Interviewer: The target is an HPr domain-containing protein from Eubacteriales: MPEAVAEELCVKFRNIDEIQGFAKAVNQFDGDVDLKQGRITIDAKSLLGICSMNIEEEMELQVFNGDAEELKELIKKFLV

The starting nanobody, numbered sequentially, is: QVQLVESGGGLVQAGGSLRLSCAASGFTSGLSAIRWYRQAPGKEREWVAAIRWSDGHKYYADSVKGRFTISRDNAKNTVYLQMNSLKPEDTAVYYCNVVRITPDGDLSDYWGQGTQVTVSA

Co-folded model of the target and the binder:
């Protein structure tokens, strides 16, 4: 599985409505997407996973399968 | 019904310590993390610390790192915020918060009523 997505993608959420909107958008994407924060990695499609992290800070986004440009368009409004 | 009750606030002199408690009840599933926030008069609510429910991983705001410690007890129904080396700037109402995923897949947040912490110079 390719480790290095060449893009430096980060997301940030202002409130829980944004988290819900983000998860809905990512779930439209046919590929594997992770969010990372320090040593913690979770499935970006999982609301429980996202909310278990520090939602007050940025999270790094990693795409492993699928078209990264398609994903960026789907989540454009959450990108930092 | 999810309920959060904070306690342990009070008046303390600068340099002192307080231990806040957040007693949580009514949870069956869907817990993500328990968070502490604070709000001083005329200020926006500010995040302070969080503890991840699944593994106990702890997060702190830069303004409190090294002074505050979040923890939970063996009963798993109570989260603590140990506040050491308190400063007048820490004066605020302290709230605990949880975000729950309902069975319908929606996010819902719950807040306690708050506990006042006053730090005198």
């Amino acid at each position: 599985m390719p480790e290095a997505v060449a893009e430096e993608l980060c997301v940030k959420f202002r409130n829980i409505d944004e988290i819900q909107g983000f998860a809905k958008a990512v779930n439209q994407f046919d590929g594997d997407v992770d969010l990372k924060q320090g040593r913690i990695t979770i499935d970006a499609k999982s609301l429980l996973g996202i909310c278990s992290m520090n939602i007050e800070e940025e999270m790094e986004l990693q795409v492993f399968n699928g078209d990264a440009e398609e994903l960026k368009e789907l989540i454009k409004k959450f990108l930092v | 019904q999810v309920q959060l009750v904070e306690s342990g606030g009070g008046l303390v002199q600068a340099g002192g310590s307080l231990r806040l408690s957040c007693a949580a009840s009514g949870f069956t599933s869907g817990l993500s993390a328990i968070r502490w926030y604070r709000q001083a008069p005329g200020k926006e609510r500010e995040w302070v610390a969080a503890i991840r429910w699944s593994d106990g991983h702890k997060y702190y705001a830069d303004s409190v790192k090294g002074r505050f410690t979040i923890s939970r007890d063996n009963a798993k129904n109570t989260v603590y915020l140990q506040m050491n080396s308190l400063k007048p700037e820490d004066t605020a109402v302290y709230y605990c918060n949880v975000v729950r995923i309902t069975p319908d897949g929606d996010l819902s947040d719950y807040w306690g009523q708050g506990t006042q912490v006053t730090v005198s110079a």

Designer: All structures and binding effects here are computed, and would need experiments to confirm them.

Interviewer: The first design makes the binder replacements p.Ser32Arg, p.Arg52Lys and p.Tyr59Arg. Ser32 hydrogen-bonds to target Cys51's backbone, Arg52 touches target Ile40 and Ser52, and Tyr59 meets target Met53 and Asn54. Does it gain or lose affinity?

Designer: It loses a great deal of predicted affinity. No reliable pose emerges to show which replacement matters, and the starting nanobody remains our reference.

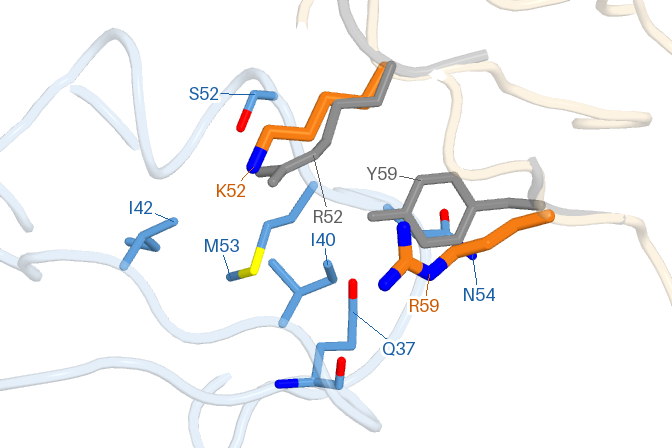
Binder replacements p.Tyr59Arg and p.Arg52Lys, with old side chains gray and new ones orange, near target Ile40, Ser52, Met53 and Asn54 in blue. Here and below, any dashes link polar atoms that lie close in one sampled model; the discussion ignores those that don't recur across predictions.

Interviewer: Do p.Ser32Trp, p.Arg52Tyr and p.Asp109Phe hurt binding? The first two sites flank target Ser52, while Asp109 rests against target Ile16.

Designer: Yes, predicted binding suffers, and the placement is uncertain. Three aromatic rings may be too much bulk.

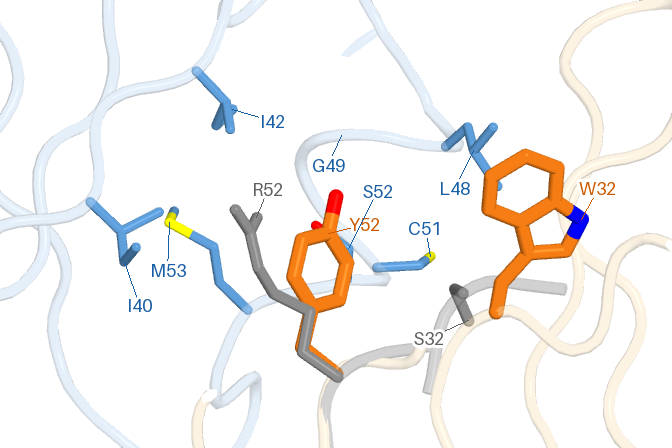
Replacements p.Arg52Tyr and p.Ser32Trp near target Ile40, Leu48, Cys51 and Ser52.

Interviewer: Binder Leu31 only grazes target Leu48. Is p.Leu31Ile enhancing, neutral or detrimental?

Designer: Detrimental in the prediction, with no dependable pose. So marginal a contact doesn't explain the loss.

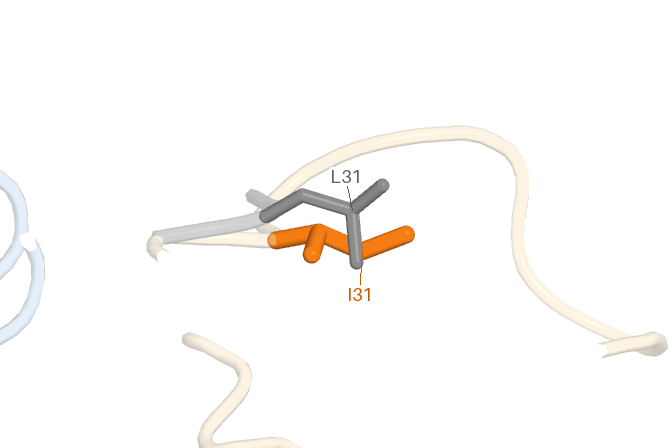
The binder's p.Leu31Ile replacement.

Interviewer: Do p.Ile101Leu, p.Asp104Ser and p.Ser108Leu weaken or strengthen binding? Ile101 lies against target Leu47 and Leu48, Asp104 has no lasting contact, and Ser108 brushes target Ile16.

Designer: Neither; predicted binding is about steady, so the reference stays. Leucine covers the same hydrophobic pair, although binder Asp106 and Leu107 lose their hydrogen bonds to target Gln20.

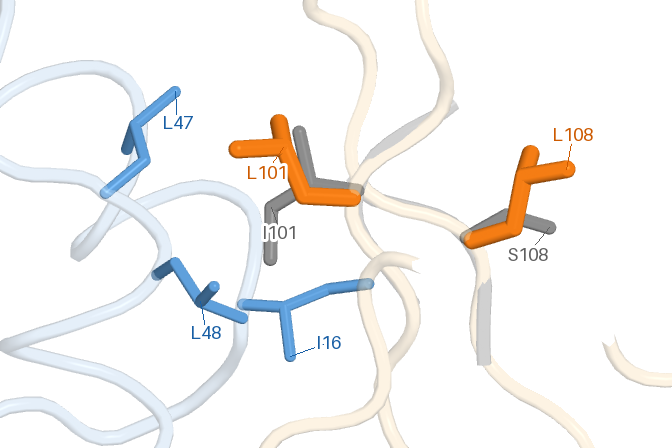
Replacements p.Ile101Leu and p.Ser108Leu with target Ile16, Leu47 and Leu48.

Interviewer: Next come p.Ser32Ala, p.Arg52Val and p.Ile101Leu, at sites touching target Cys51, Ile40 and Leu47, respectively. Is affinity gained or lost?

Designer: Predicted affinity is lost. The pose shifts, binder Ala32 makes no stable contact, Val52 only skims the target, and Leu101 keeps just target Leu48. The smaller side chains may leave the interface underfilled.

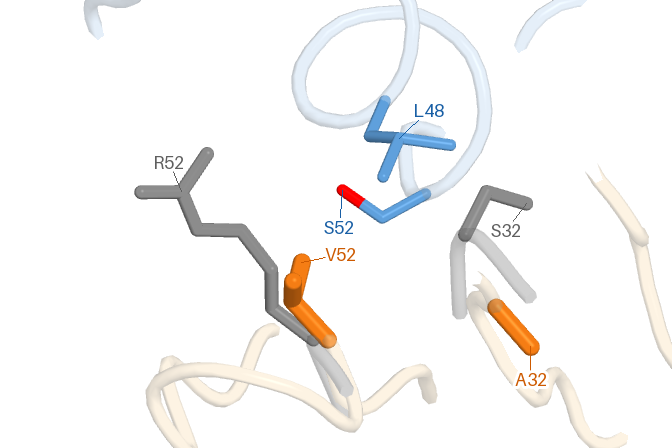
Replacements p.Arg52Val and p.Ser32Ala with target Leu48 and Ser52.

Interviewer: Binder Leu107 nestles among target Ile16, Ile19, Gln20, Leu47 and Cys51. Does p.Leu107Val hurt binding?

Designer: Yes, it is predicted to, and no clear pose remains. Valine probably cannot reach as far into this largely hydrophobic patch between helices.

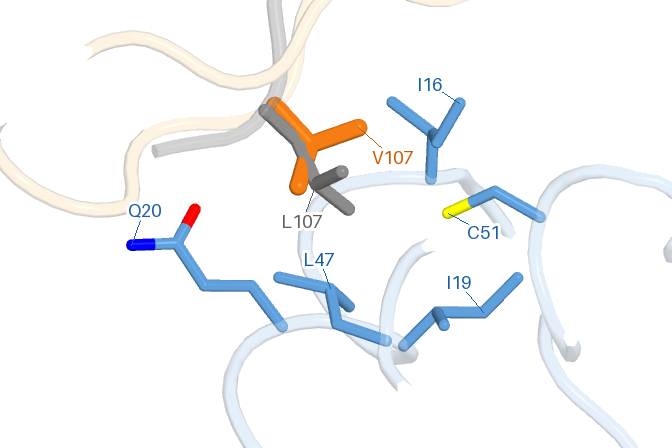
Replacement p.Leu107Val among target Ile16, Ile19, Gln20, Leu47 and Cys51.

Interviewer: How would you classify p.Ser32Tyr, p.Arg35Tyr and p.Tyr59Asn? Arg35 hydrogen-bonds to the backbone of target Cys51 and Met53, and the other two sites touch that same stretch.

Designer: Strongly detrimental to modelled binding, with the pose unresolved. Losing arginine's hydrogen bonds could contribute, but its effect isn't isolated.

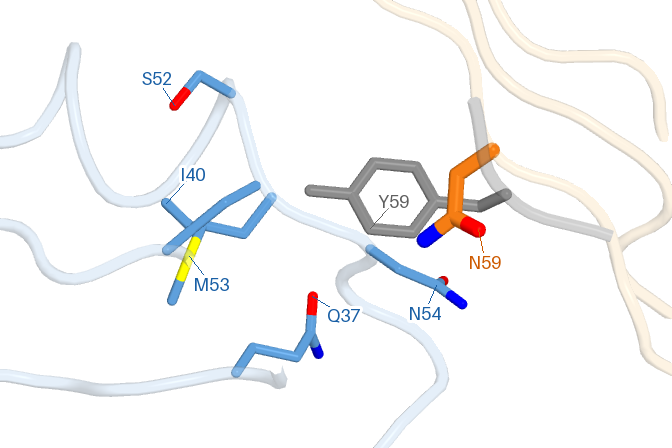
Replacement p.Tyr59Asn near target Ile40, Ser52, Met53 and Asn54.

Interviewer: Do p.Leu31Glu, p.Ser32Arg and p.Asp109Ala weaken or strengthen binding? The original residues sit by target Leu48, Cys51 and Ile16, respectively.

Designer: Neither, by the prediction, and the reference stands. All three new residues touch the target only lightly, suggesting that binder Ser32's hydrogen bond is dispensable here.

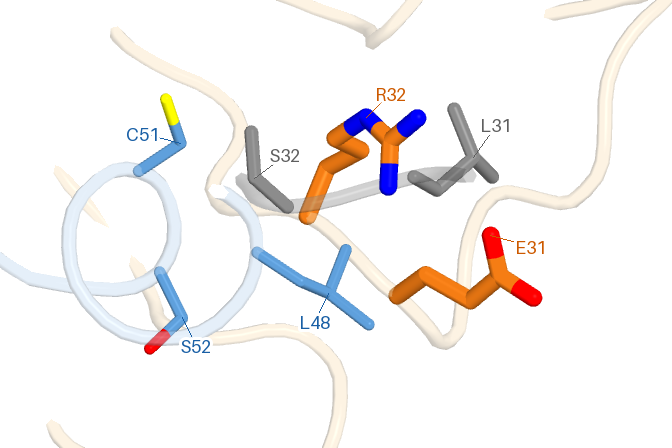
Replacements p.Ser32Arg and p.Leu31Glu near target Leu48, Cys51 and Ser52.

Interviewer: Consider p.Arg35Ile, p.Val99Tyr and p.Leu107Met. All three original residues contact target Cys51, and the last two also meet target Ile16. Does affinity rise or fall?

Designer: Computed affinity falls sharply, without a trustworthy pose. Isoleucine cannot supply arginine's side-chain hydrogen bonds, and tyrosine may crowd the interface.

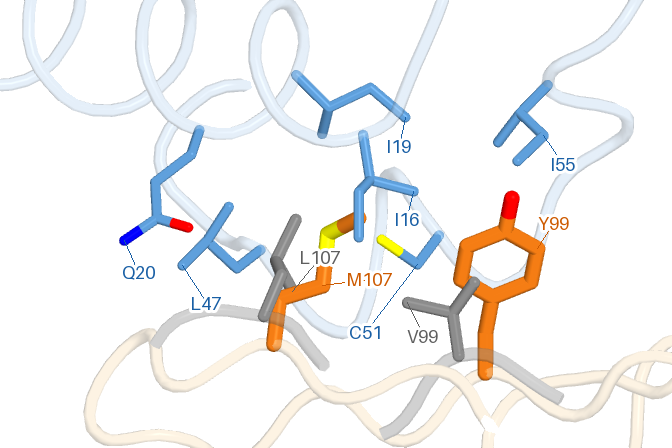
Replacements p.Leu107Met and p.Val99Tyr near target Ile16, Ile19, Leu47 and Cys51.

Interviewer: Binder Thr102, in CDR3, has no consistent target contact. Does p.Thr102Asp hurt binding?

Designer: No, it helps predicted binding, and this becomes the reference. The aspartate makes no consistent contact either, and binder Leu107 loses its packing against target Gln20, so the contacts leave the gain unexplained.

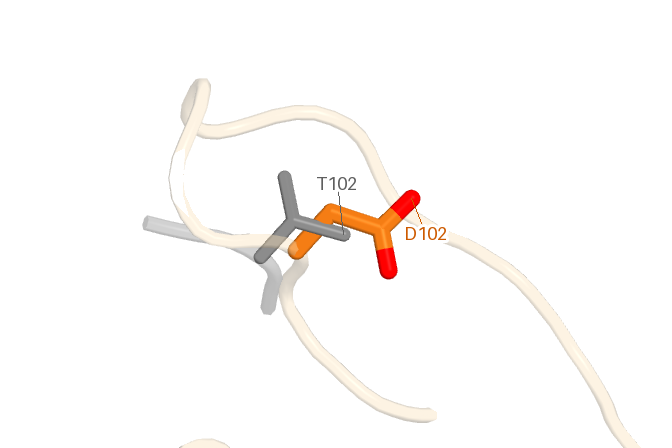
The binder's p.Thr102Asp replacement.

Interviewer: Classify p.His57Gly, p.Gly105Ile and p.Leu107Val. His57 touches target Ile40, while the backbones of Gly105 and Leu107 hydrogen-bond to target Gln20.

Designer: Severely detrimental, as modelled, with no settled placement. The valine is already unfavorable alone, and removing histidine's packing or restricting the glycine site may add to that.

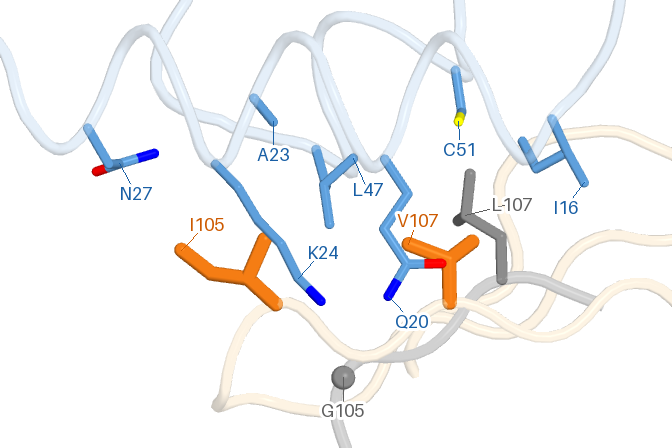
Replacements p.Leu107Val and p.Gly105Ile near target Ile16, Gln20, Leu47 and Cys51.

Interviewer: Do p.Arg52Asn, p.Ser108Val and p.Asp109Met weaken or strengthen binding? Arg52 now hydrogen-bonds to target Ser52 besides touching target Ile40, and the other two sit by target Ile16.

Designer: They strengthen predicted binding, and all three enter the reference. In a shifted pose, binder Asn52 meets target Leu48 and binder Met109 lies against target Ile16, plausibly suiting it better than a charged aspartate. Binder Ser32 lets go, while Ala33 reaches target Cys51 and binder Trp47 hydrogen-bonds to target Ser52's backbone. No single replacement can take the credit.

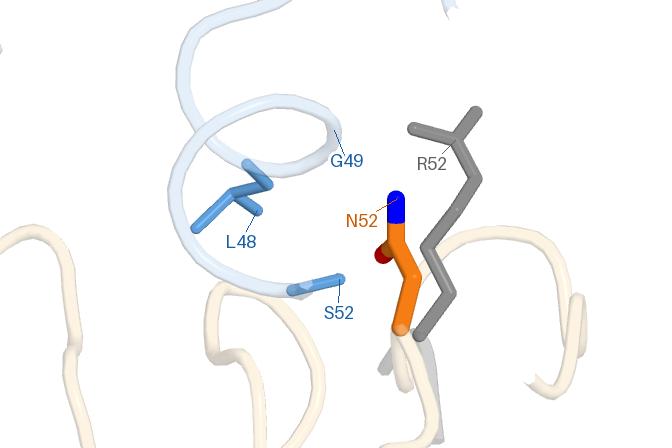
Replacement p.Arg52Asn with target Leu48, Gly49 and Ser52.

Interviewer: Binder Ile101 spans target Leu47 and Leu48. Does p.Ile101Tyr gain or lose affinity against the reference?

Designer: It loses predicted affinity. Tyrosine keeps only target Leu47, binder Leu107 leaves target Cys51, and a salt bridge from binder Asp62 to target Arg39 disappears. The ring probably fits less well than an aliphatic side chain.

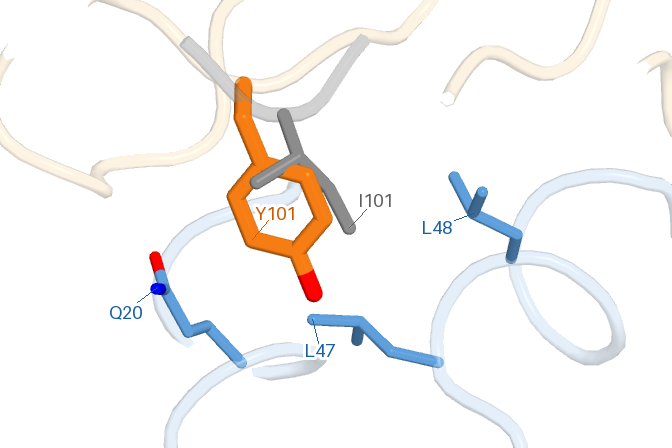
Replacement p.Ile101Tyr with target Gln20, Leu47 and Leu48.

Interviewer: Do p.Arg35Thr, p.Ala50Leu and p.Tyr59Thr hurt? Arg35 bonds to target Cys51's backbone, Ala50 touches target Ser52, and Tyr59 now covers target Ile40, Ile42 and Ser52.

Designer: Yes, expected binding drops steeply, and the pose is unclear. The threonines may be too short to preserve those contacts, and leucine too large for alanine's space.

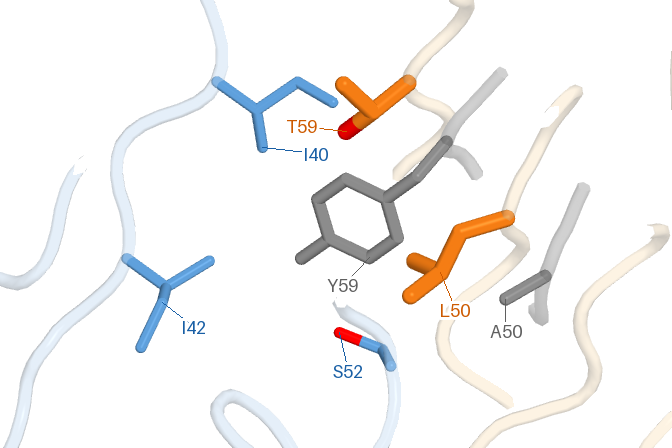
Replacements p.Tyr59Thr and p.Ala50Leu near target Ile40, Ile42 and Ser52.

Interviewer: Are p.Ala33Leu, p.Arg35Tyr and p.Gly105Leu enhancing, neutral or detrimental? The first two sites contact target Cys51, and Gly105's backbone bonds to target Gln20.

Designer: Highly detrimental in the prediction, with no convincing pose. I suspect crowding around target Cys51, together with the loss of arginine's hydrogen bond.

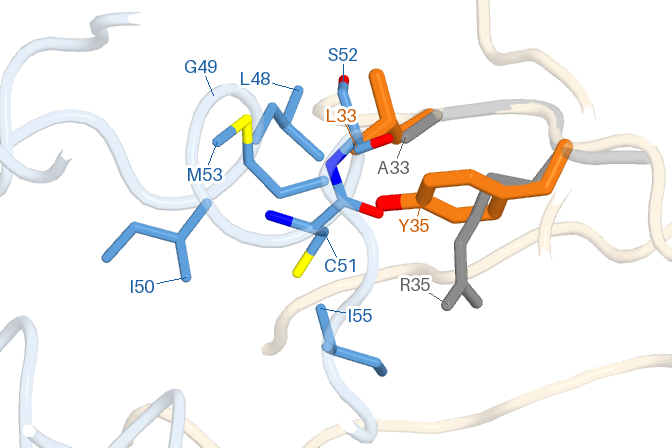
Replacements p.Arg35Tyr and p.Ala33Leu near target Cys51, Ser52, Met53 and Ile55.

Interviewer: Do p.Arg35Ile, p.Tyr59Leu and p.Leu107Ser weaken or strengthen binding? These sites touch the target's Ile55 loop, Ile40 strand and Ile16 helix, respectively.

Designer: They greatly weaken modelled binding, leaving the placement in doubt. Three contact regions change together, and a small polar serine seems ill suited to leucine's hydrophobic surroundings.

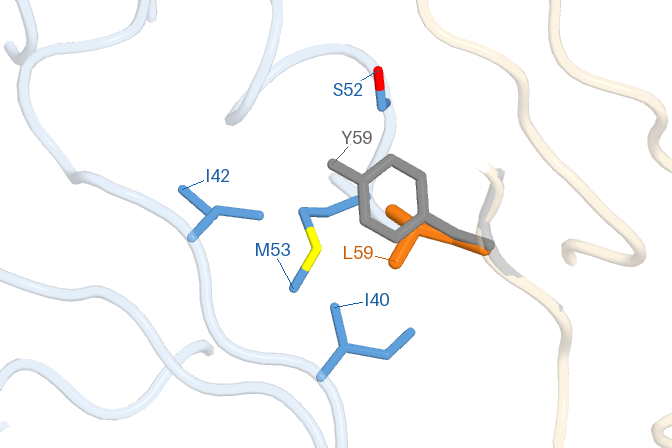
Replacement p.Tyr59Leu near target Ile40, Ile42, Ser52 and Met53.

Interviewer: Take p.Ile51Tyr, p.Val99Ile and p.Asp106Lys. Binder Ile51 grazes target Ser52, Val99 rests on target Cys51, and Asp106 brushes target Gln20. Is affinity gained or lost?

Designer: Predicted affinity is gained, making this the reference. Binder Ile99 stays on target Cys51, while binder Tyr51 and Lys106 touch only lightly. Binder Arg35 regains its bond to target Met53's backbone, though the salt bridge to target Arg39 goes. Fuller packing by isoleucine, or lysine's charge near target Asp17, might help, but their effects can't be separated.

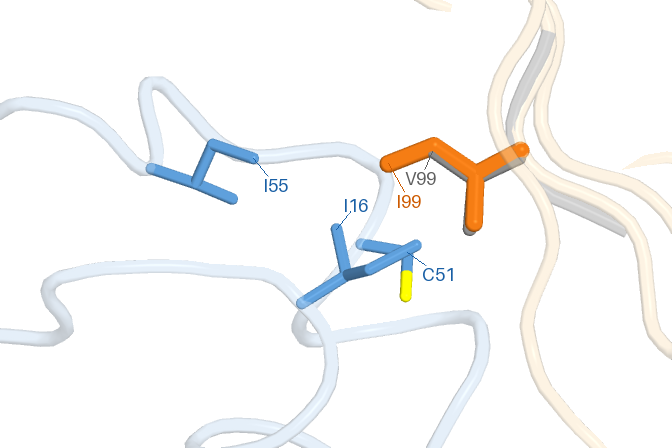
Replacement p.Val99Ile with target Ile16, Cys51 and Ile55.

Interviewer: Do p.Arg35Leu, p.Asn52Leu and p.Ser54Tyr hurt binding? Arg35 holds the target backbone at Cys51 and Met53, while binder Asn52 touches target Leu48 and binder Ser54 just reaches it.

Designer: Yes, badly, according to the prediction, and no firm pose emerges. Losing arginine's hydrogen bonds is again a plausible cause.

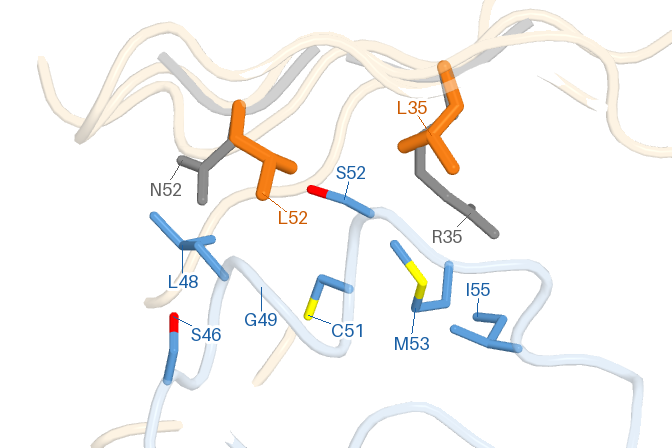
Replacements p.Arg35Leu and p.Asn52Leu near target Leu48, Cys51, Met53 and Ile55.

Interviewer: Binder Gly105 hydrogen-bonds to target Gln20. How would you classify p.Gly105Gln?

Designer: Roughly neutral for predicted affinity, so the reference is unchanged. The bond survives, presumably because it uses the binder's backbone.

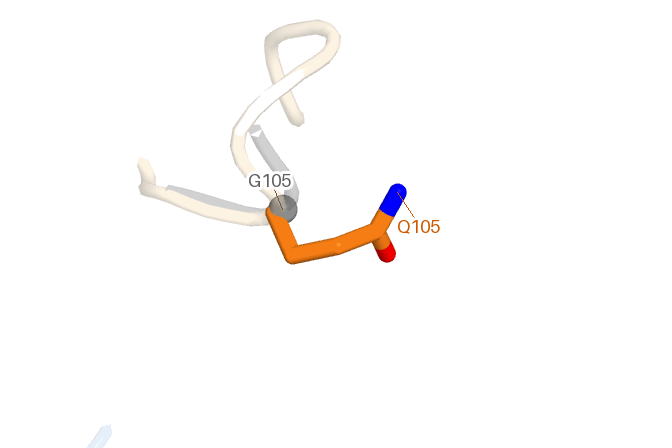
The binder's p.Gly105Gln replacement.

Interviewer: Which design is best overall?

Designer: The one carrying p.Ile51Tyr, p.Arg52Asn, p.Val99Ile, p.Thr102Asp, p.Asp106Lys, p.Ser108Val and p.Asp109Met. It is predicted to bind far better than the start, with a confidently modelled interface.

Its sequence is: QVQLVESGGGLVQAGGSLRLSCAASGFTSGLSAIRWYRQAPGKEREWVAAYNWSDGHKYYADSVKGRFTISRDNAKNTVYLQMNSLKPEDTAVYYCNVIRIDPDGKLVMYWGQGTQVTVSA

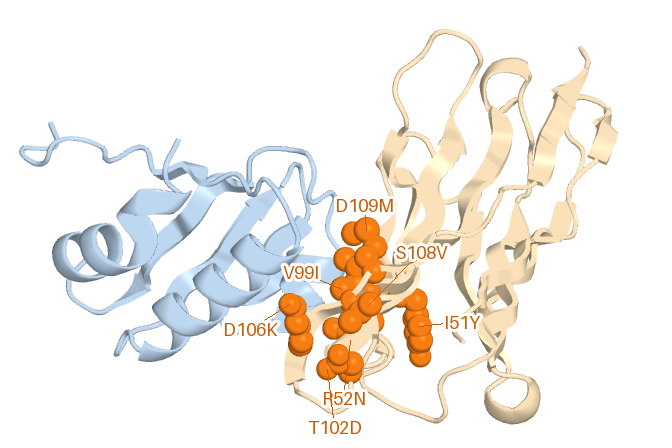
The whole final complex, with the target pale blue, the binder pale orange and side chains that differ from the start as orange spheres.

Interviewer: What does this target want from a binder?

Designer: The predictions favor nonaromatic hydrophobic side chains against its helices: binder Leu107 among target Ile16, Ile19, Leu47 and Cys51, supported by binder Ile99, Ile101 and Met109. They favor aromatic binder Trp47 and Tyr59 over target Ile40 and Met53, with small Ala33 and Ala50 close by and binder Asn52 against target Leu48.

The favored polar contacts join binder Arg35 to the backbone of target Cys51 and Met53, binder Tyr37 to target Glu56, and the CDR3 backbone to target Gln20.

In the binder, the predictions argue against shortening Leu107 to valine, or putting tyrosine at 101 or isoleucine at 31. They also favor keeping Arg35 and Tyr59: every design replacing either fares far worse, although neither is ever replaced alone.